# Mutating a minibinder against a bacterial ATPase

Target, a bacterial ATPase or possibly one domain of it: MTGHIAEAEVIVAASPRAVWGALTDPEQVRSWMAGTTLTTDWEVGSPITWQGEMDGKSYEDKGEVLEVEEGHRLSMTHYSPLMGQEDRPENYHTVTYTLTPTRDGRTTLALEQDGNDSQEQADQFSQSWQGMLESLKSTVESA

Starting binder, 64 residues: SKEELKKYLEQAPFFAFFRGMFLEKLRKNPELMKELREVMSPEEIAKILFGGDIEAYEKFVEKL

The predicted pose of the binder on its target:
């Protein structure tokens, strides 16, 4: 992890297996991530992309899978042209999800994202990630 | 909360899916959309959420 770190966390009333499915199954990702199409084979070193469409316009973020520890830890890099930066390695962020079972059968889902130029930017990303994790939580718990 | 919403949108860095998730939230919550339109002009909304494409924003509003 480099630079300032964005963080978010939710407790999901579901097993780590269910939360893992929500993170990795493209059909589930589409449900809680606003219709986003996730494309990857989840092999370390392989590409991963997130595509969306709004009123006939496509957009695409991309990265590389870094770690896959089923039910426990998932990490990838992420680059978005929407940030206005060139597609260069220094403009990629590392995003890491950690799943920890609770004693009562729920799951703590924690996220860290690096590569922020200031604490202010990290805090802004943290707010965005928190909203995203809450969407995942709501979707999984309603299933 | 209207002022917090405006401040959030003016400052937030966006990955593509954050923008998509926020737009879906607006579609599902007419009250939130009404609040947003009270504190931001169509041009401001288009700049932040639609890459400056006012026609795309107007189509989004028509589908609400």
């Amino acid at each position: 992890m480099t630079g300032h770190i964005a963080e978010a966390e939710v407790i999901v009333a579901a097993s780590p297996r269910a939360v893992w499915g929500a993170l990795t199954d493209p059909e589930q990702v589409r449900s809680w991530m606003a219709g986003t199409t996730l494309t990857t084979d989840w092999e370390v070193g392989s590409p991963i992309t997130w595509q969306g469409e709004m009123d006939g316009k496509s957009y695409e973020d991309k990265g590389e899978v870094l770690e896959v520890e089923e039910g426990h830890r998932l990490s990838m890099t992420h680059y978005s042209p929407l940030m206005g930066q060139e597609d260069r390695p220094e403009n990629y962020h590392t995003v890491t999800y950690t799943l920890t079972p609770t004693r009562d059968g729920r799951t703590t889902l924690a996220l860290e994202q690096d590569g922020n130029d200031s604490q202010e930017q990290a805090d802004q990303f943290s707010q965005s990630w928190q909203g995203m994790l809450e969407s995942l939580k709501s979707t999984v718990e309603s299933a | 909360s209207k002022e917090e919403l405006k401040k959030y949108l003016e400052q937030a860095p966006f990955f593509a899916f954050f923008r998509g998730m926020f737009l879906e939230k607006l579609r599902k919550n007419p009250e939130l959309m009404k609040e947003l339109r009270e504190v931001m002009s169509p041009e401001e909304i288009a700049k932040i959420l639609f890459g400056g494409d006012i026609e795309a924003y107007e189509k989004f509003v028509e589908k609400l």

The site combined target helices, bearing Met33, Phe125, Trp129 and Met132, with strands bearing Trp50, Tyr59, His78 and His93. The binder set Phe15, Phe17 and Phe18 against this largely aromatic surface, while its Asp53 and Lys63 formed salt bridges with target Lys57 and Asp55.

All structures and interface effects described here were computed, not measured. Each mutant was made from the best design so far, called the template.

## Mutant 1

Mutating binder aspartate 53 to tryptophan and phenylalanine 60 to glutamine lowered predicted affinity. Asp53 had paired with target Lys57, while Phe60 had only grazed target Met54 and Asp55. Losing the salt bridge may have mattered, but the mutant could not be placed reliably, and neither mutation was tested alone.

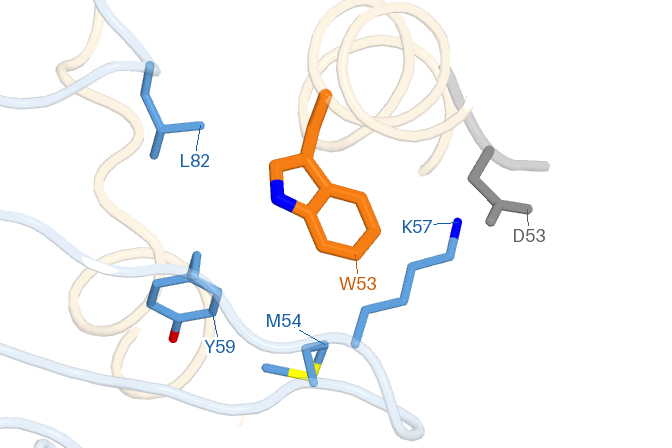
Aspartate 53 to tryptophan, overlaid on the template pose near target Lys57, with the old side chain gray, the new orange and target residues blue. The close-ups each come from a single predicted structure, whose polar contacts are dashed; some don't hold up in repeat predictions, and the text doesn't count them.

## Mutant 2

Changing binder phenylalanine 50 to proline was predicted to destabilize the complex. Phe50, in helix 4, had rested against target Met54. No dependable pose emerged, but proline, lacking both an aromatic ring and a backbone NH, plausibly compromised that packing and the helix.

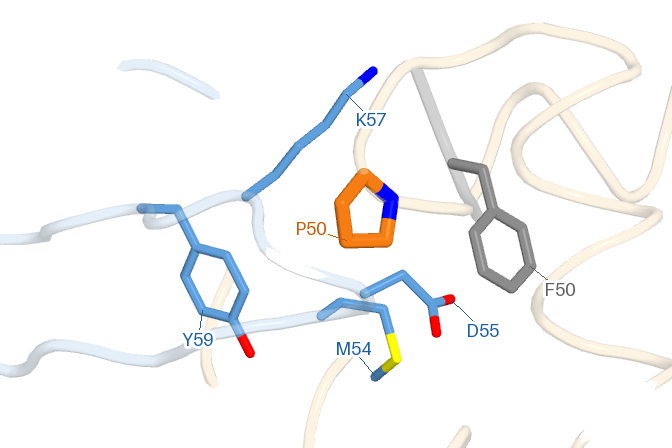
Phenylalanine 50 to proline, overlaid on the template pose near target Met54 and Tyr59.

## Mutant 3

With binder glycine 20 changed to glutamine, computed binding went up. In helix 2, glycine had hardly reached target Ala34 and Tyr59. Glutamine extended an amide far enough to hydrogen-bond to the backbone of target Glu53, which probably outweighed a lost contact between binder Pro13 and target Met83. This mutant became the template.

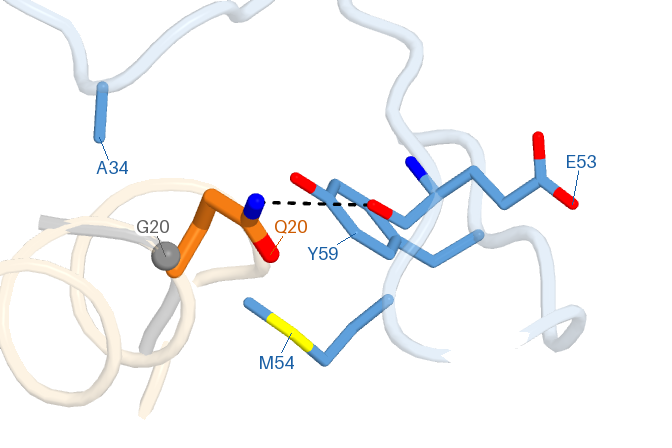
Glycine 20 to glutamine, with target Ala34, Glu53 and Tyr59.

## Mutant 4

Mutating binder phenylalanine 17 to tryptophan weakened predicted binding. Phe17, in helix 2, had been surrounded by target Met33, Trp50, His78, Trp129 and Met132. The larger ring may not have fitted, although the mutant's placement was too uncertain to tell.

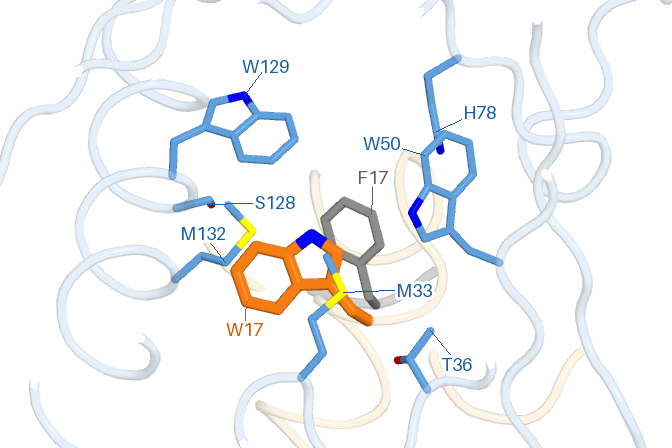
Phenylalanine 17 to tryptophan, among target Met33, Trp50 and Trp129.

## Mutant 5

Changing binder alanine 16 to glutamine left predicted affinity about the same. This helix 2 residue kept its backbone hydrogen bond to target Asp61 and added packing against target Gly52, Tyr59 and Asp61. The cost of partly burying a polar amide may have cancelled that gain. The template was kept.

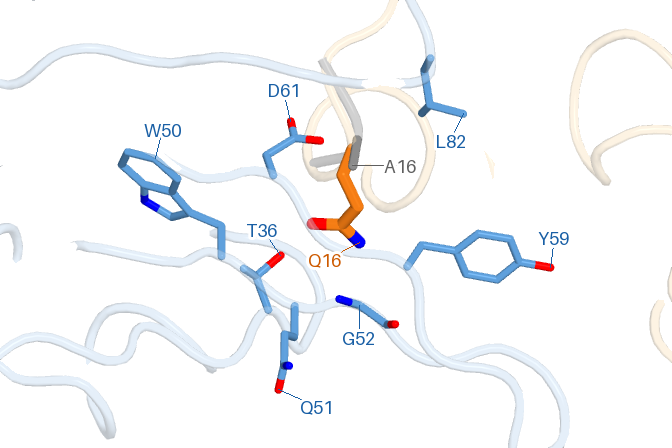
Alanine 16 to glutamine, beside target Gly52, Tyr59 and Asp61.

## Mutant 6

Together, binder phenylalanine 14 to methionine and phenylalanine 17 to glutamine had a positive predicted effect. Met14, in helix 1, settled against target Leu82, which the ring had only brushed. Gln17 kept target Met33 and Met132 but gave up Trp50, His78 and Trp129. Binder Tyr8, Pro13 and Phe15 gained contacts, suggesting a better overall fit. Neither mutation could be credited alone, and both entered the template.

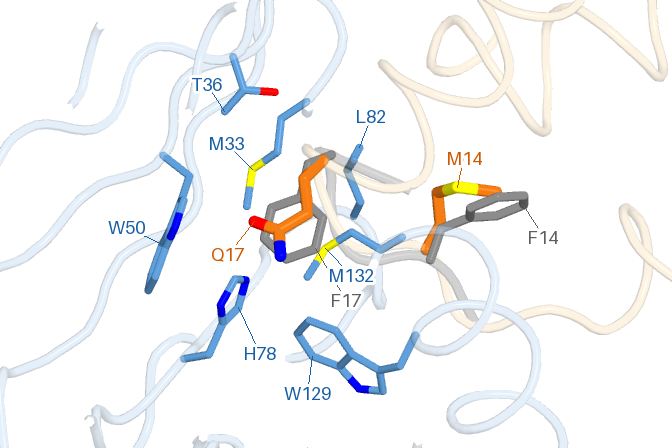
Phenylalanine 14 to methionine and phenylalanine 17 to glutamine, with target Met33, Leu82 and Met132.

## Mutant 7

Mutating binder leucine 23 to tyrosine made little difference to computed binding. From helix 2, the ring retained leucine's contact with target Met54 and also reached target Tyr59. However, binder Phe50 and Gly51 lost their backbone hydrogen bonds to Tyr59, perhaps an even trade. Leucine stayed in the template.

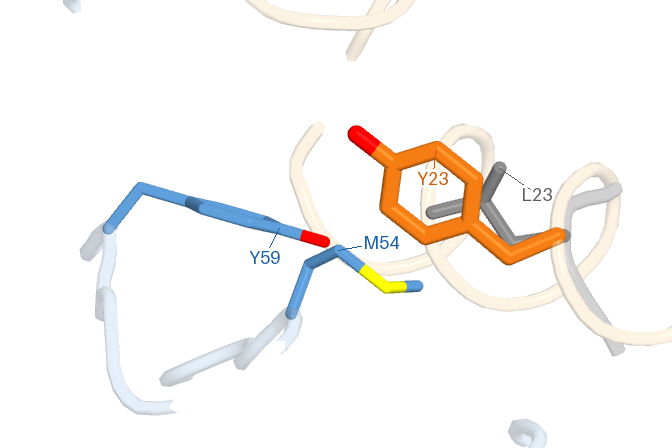
Leucine 23 to tyrosine, beside target Met54 and Tyr59.

## Mutant 8

With binder phenylalanine 15 changed to lysine, predicted affinity was much lower. From the loop before helix 2, Phe15 had contacted target His78, Ser80, Met83, His93, Phe125 and Trp129. Lysine hydrogen-bonded to both histidines but lost Trp129. Those bonds probably could not repay the burial of a charge among aromatic rings.

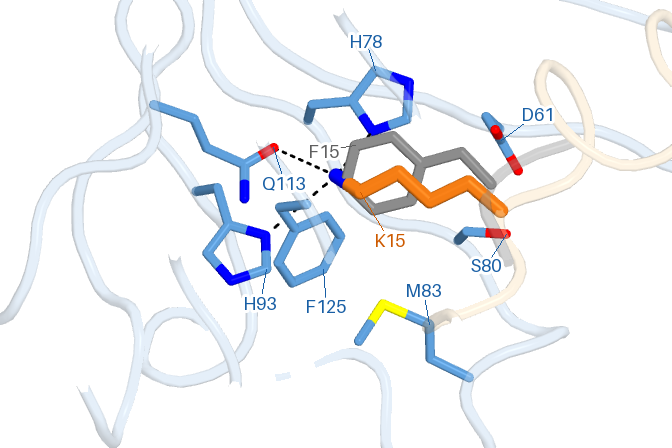
Phenylalanine 15 to lysine, among target His78, His93 and Phe125.

## Mutant 9

Binder glutamine 11 to methionine, combined with phenylalanine 18 to tryptophan, sent computed binding sharply down. Met11, in helix 1, made closer contact with target Gln124. Trp18, in helix 2, kept target Ser128 and Met132 but lost Phe125 and Trp129. An oversized ring was a plausible cause, though the mutations were not separated.

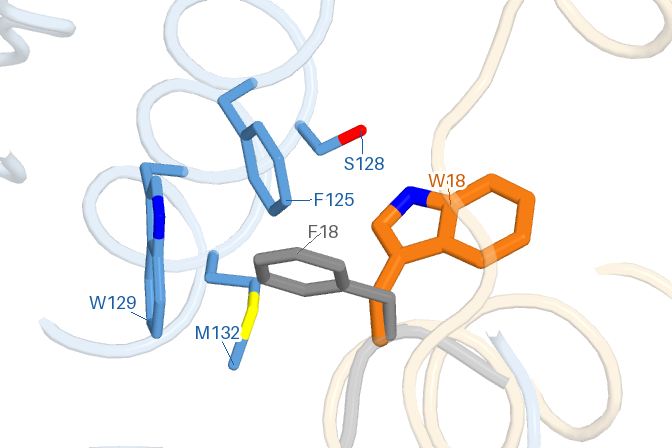
Phenylalanine 18 to tryptophan, with target Phe125, Ser128, Trp129 and Met132.

## Mutant 10

Changing binder phenylalanine 18 to isoleucine had a negative predicted effect. Isoleucine still touched target Phe125 and Ser128 but no longer reached Trp129 or Met132. Hydrophobicity alone seemed insufficient without the length and flat face of the ring.

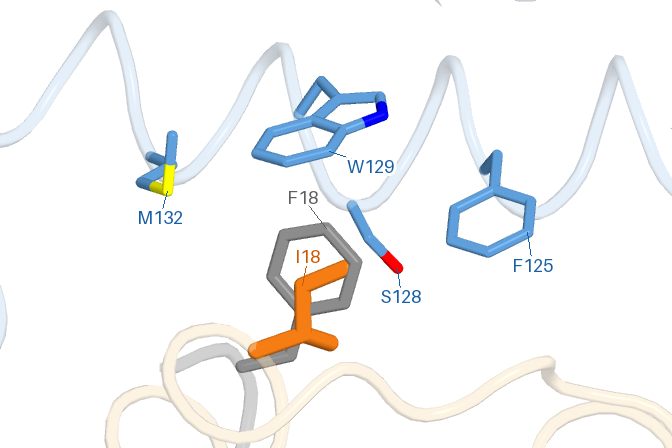
Phenylalanine 18 to isoleucine, with target Phe125, Ser128, Trp129 and Met132.

## Mutant 11

Binder phenylalanine 18 to isoleucine plus arginine 27 to proline was predicted to destabilize the complex greatly. Arg27 had lain against target Met54, and the mutant had no trustworthy pose. Because isoleucine alone had cost less, proline apparently added to the damage, perhaps by disrupting helix 2.

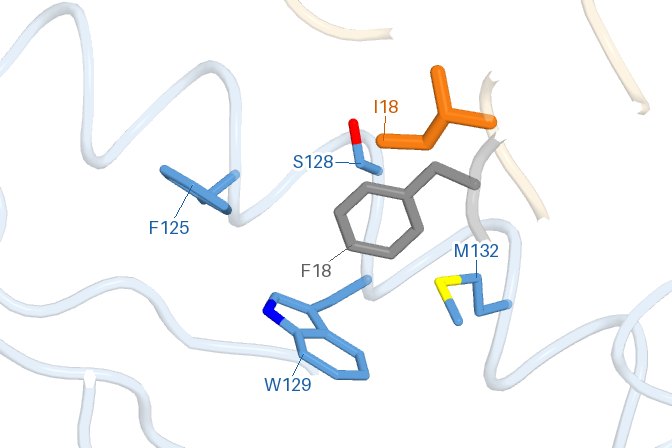
Phenylalanine 18 to isoleucine in the double mutant, near target Phe125 and Trp129.

## Mutant 12

Three binder mutations, proline 13 to glycine, methionine 14 to tyrosine and alanine 56 to glutamine, strengthened predicted binding. Gly13 surrendered proline's packing against target Met83, Gln124 and Phe125, while Tyr14 left target Leu82 and took over Met83 and Phe125. In helix 5, where alanine had only skimmed target Lys57, Gln56 leaned on it and hydrogen-bonded to the backbone of target Met54. Their individual contributions were unresolved, and all three joined the template.

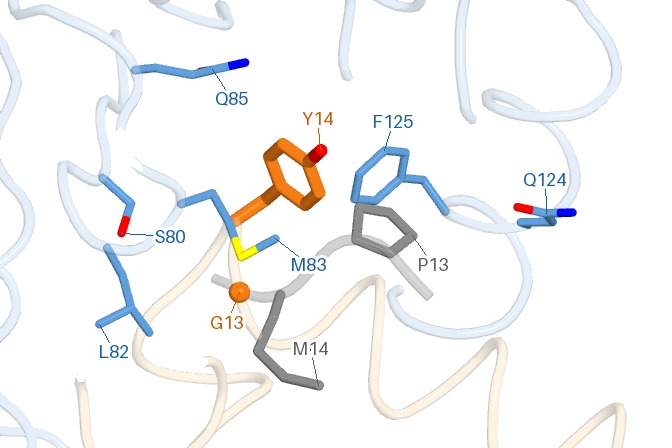
Proline 13 to glycine and methionine 14 to tyrosine, near target Leu82, Met83 and Phe125.

## Mutant 13

Mutating binder phenylalanine 18 to tyrosine made predicted binding far weaker. Phe18 had nestled among target Phe125, Ser128, Trp129 and Met132, where an added hydroxyl might have lacked room or a hydrogen-bond partner. There was no reliable pose to confirm this.

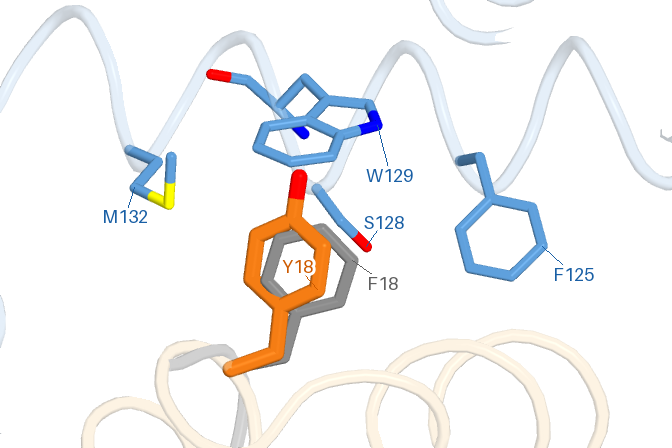
Phenylalanine 18 to tyrosine, among target Phe125, Trp129 and Met132.

## Mutant 14

After binder phenylalanine 15 was changed to isoleucine, glutamine 17 to phenylalanine and methionine 21 to serine, predicted affinity fell steeply. Phe15 had engaged the target's aromatic cluster, while Gln17 and Met21 had both touched target Met33 and Met132. Lost hydrophobic packing at positions 15 and 21 was one possible cause, but the uncertain pose and simultaneous changes left this open.

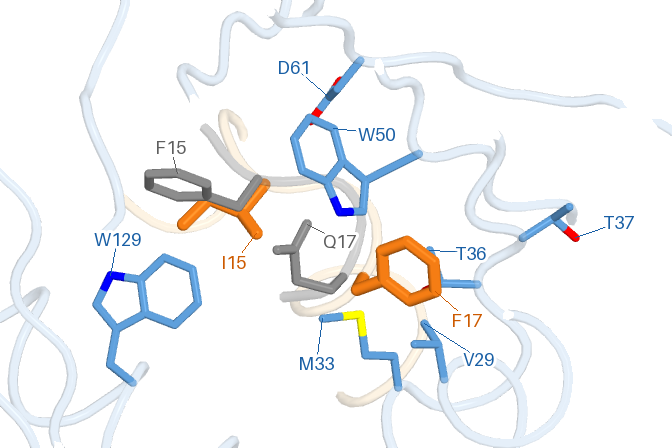
Phenylalanine 15 to isoleucine and glutamine 17 to phenylalanine, overlaid on the template pose near target Met33, Trp50 and Trp129.

## Mutant 15

Changing binder glutamate 24 to glutamine had a roughly neutral predicted effect. This helix 2 residue went from grazing target Ala34 to resting on it, and its charge seemed unimportant. The mutation was not carried forward.

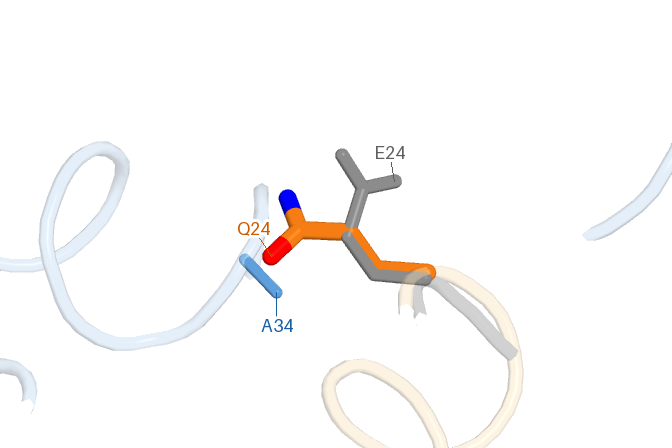
Glutamate 24 to glutamine, beside target Ala34.

## Mutant 16

With binder phenylalanine 18 mutated to valine, computed binding went down. Valine retained target Ser128 but lost Phe125, Trp129 and Met132. Like isoleucine, it probably underfilled the pocket, even though binder Gln17 gained contacts with target Trp50 and Trp129.

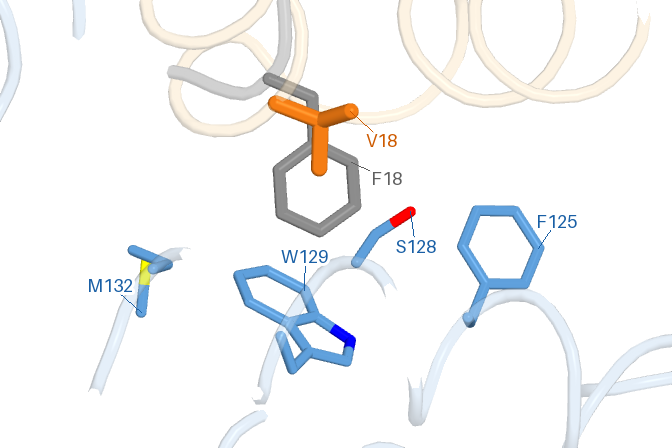
Phenylalanine 18 to valine, with target Phe125, Ser128, Trp129 and Met132.

## Mutant 17

Mutating binder alanine 16 to valine was predicted to stabilize the complex. Valine preserved the packing and backbone hydrogen bond with target Asp61 and also reached target Trp50 and Tyr59. Its compact, nonpolar branches likely suited these rings better than glutamine's amide had. This mutant became the template.

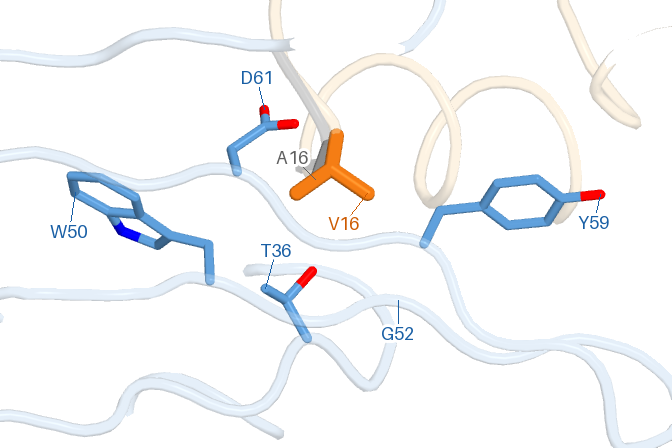
Alanine 16 to valine, beside target Trp50, Tyr59 and Asp61.

## Mutant 18

Binder alanine 12 to leucine, together with arginine 19 to tyrosine, gave lower predicted affinity. In helix 1, alanine had brushed target Leu82, but leucine found no lasting partner. In helix 2, Tyr19 kept arginine's contact with target Tyr59 but lost Leu82. Binder Gln11 also traded its hydrogen bond to target Gln124 for one to Ser128. The contacts did not single out a cause.

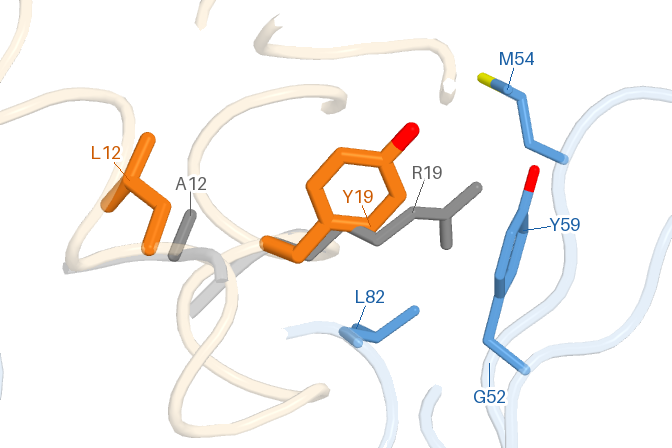
Alanine 12 to leucine and arginine 19 to tyrosine, near target Tyr59 and Leu82.

## The final design

Mutant 17 was the best overall, with much stronger predicted binding than the start and a confidently modelled interface. It had acquired Gly13, Tyr14, Val16, Gln17, Gln20 and Gln56.

Final binder: SKEELKKYLEQAGYFVQFRQMFLEKLRKNPELMKELREVMSPEEIAKILFGGDIEQYEKFVEKL

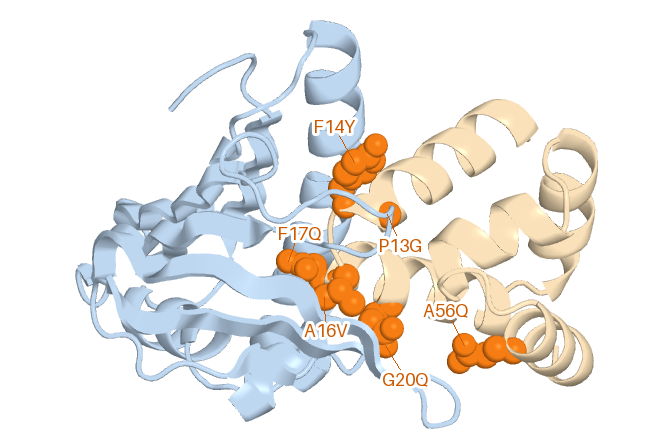
The final complex, with the target pale blue, the binder pale orange and side chains that differ from the start as orange spheres.

## What the target wanted

The predictions favored phenylalanine at binder positions 15 and 18, both against target Phe125 and Trp129. Around this core, they preferred a compact hydrophobic residue at 16, facing target Trp50 and Tyr59, and glutamine at 20, long enough to bond to the target backbone. Binder Gly13, Tyr14, Gln17 and Gln56 were favored only as parts of combined changes. Binder Phe50 against target Met54, and the salt bridge from binder Asp53 to target Lys57, also appeared worth keeping.

The predictions argued against lysine at binder position 15, tryptophan at 17, and proline at helical positions 27 and 50. Position 18 looked especially selective: smaller aliphatic side chains and an added hydroxyl each weakened predicted binding, as did the double mutant carrying a larger ring.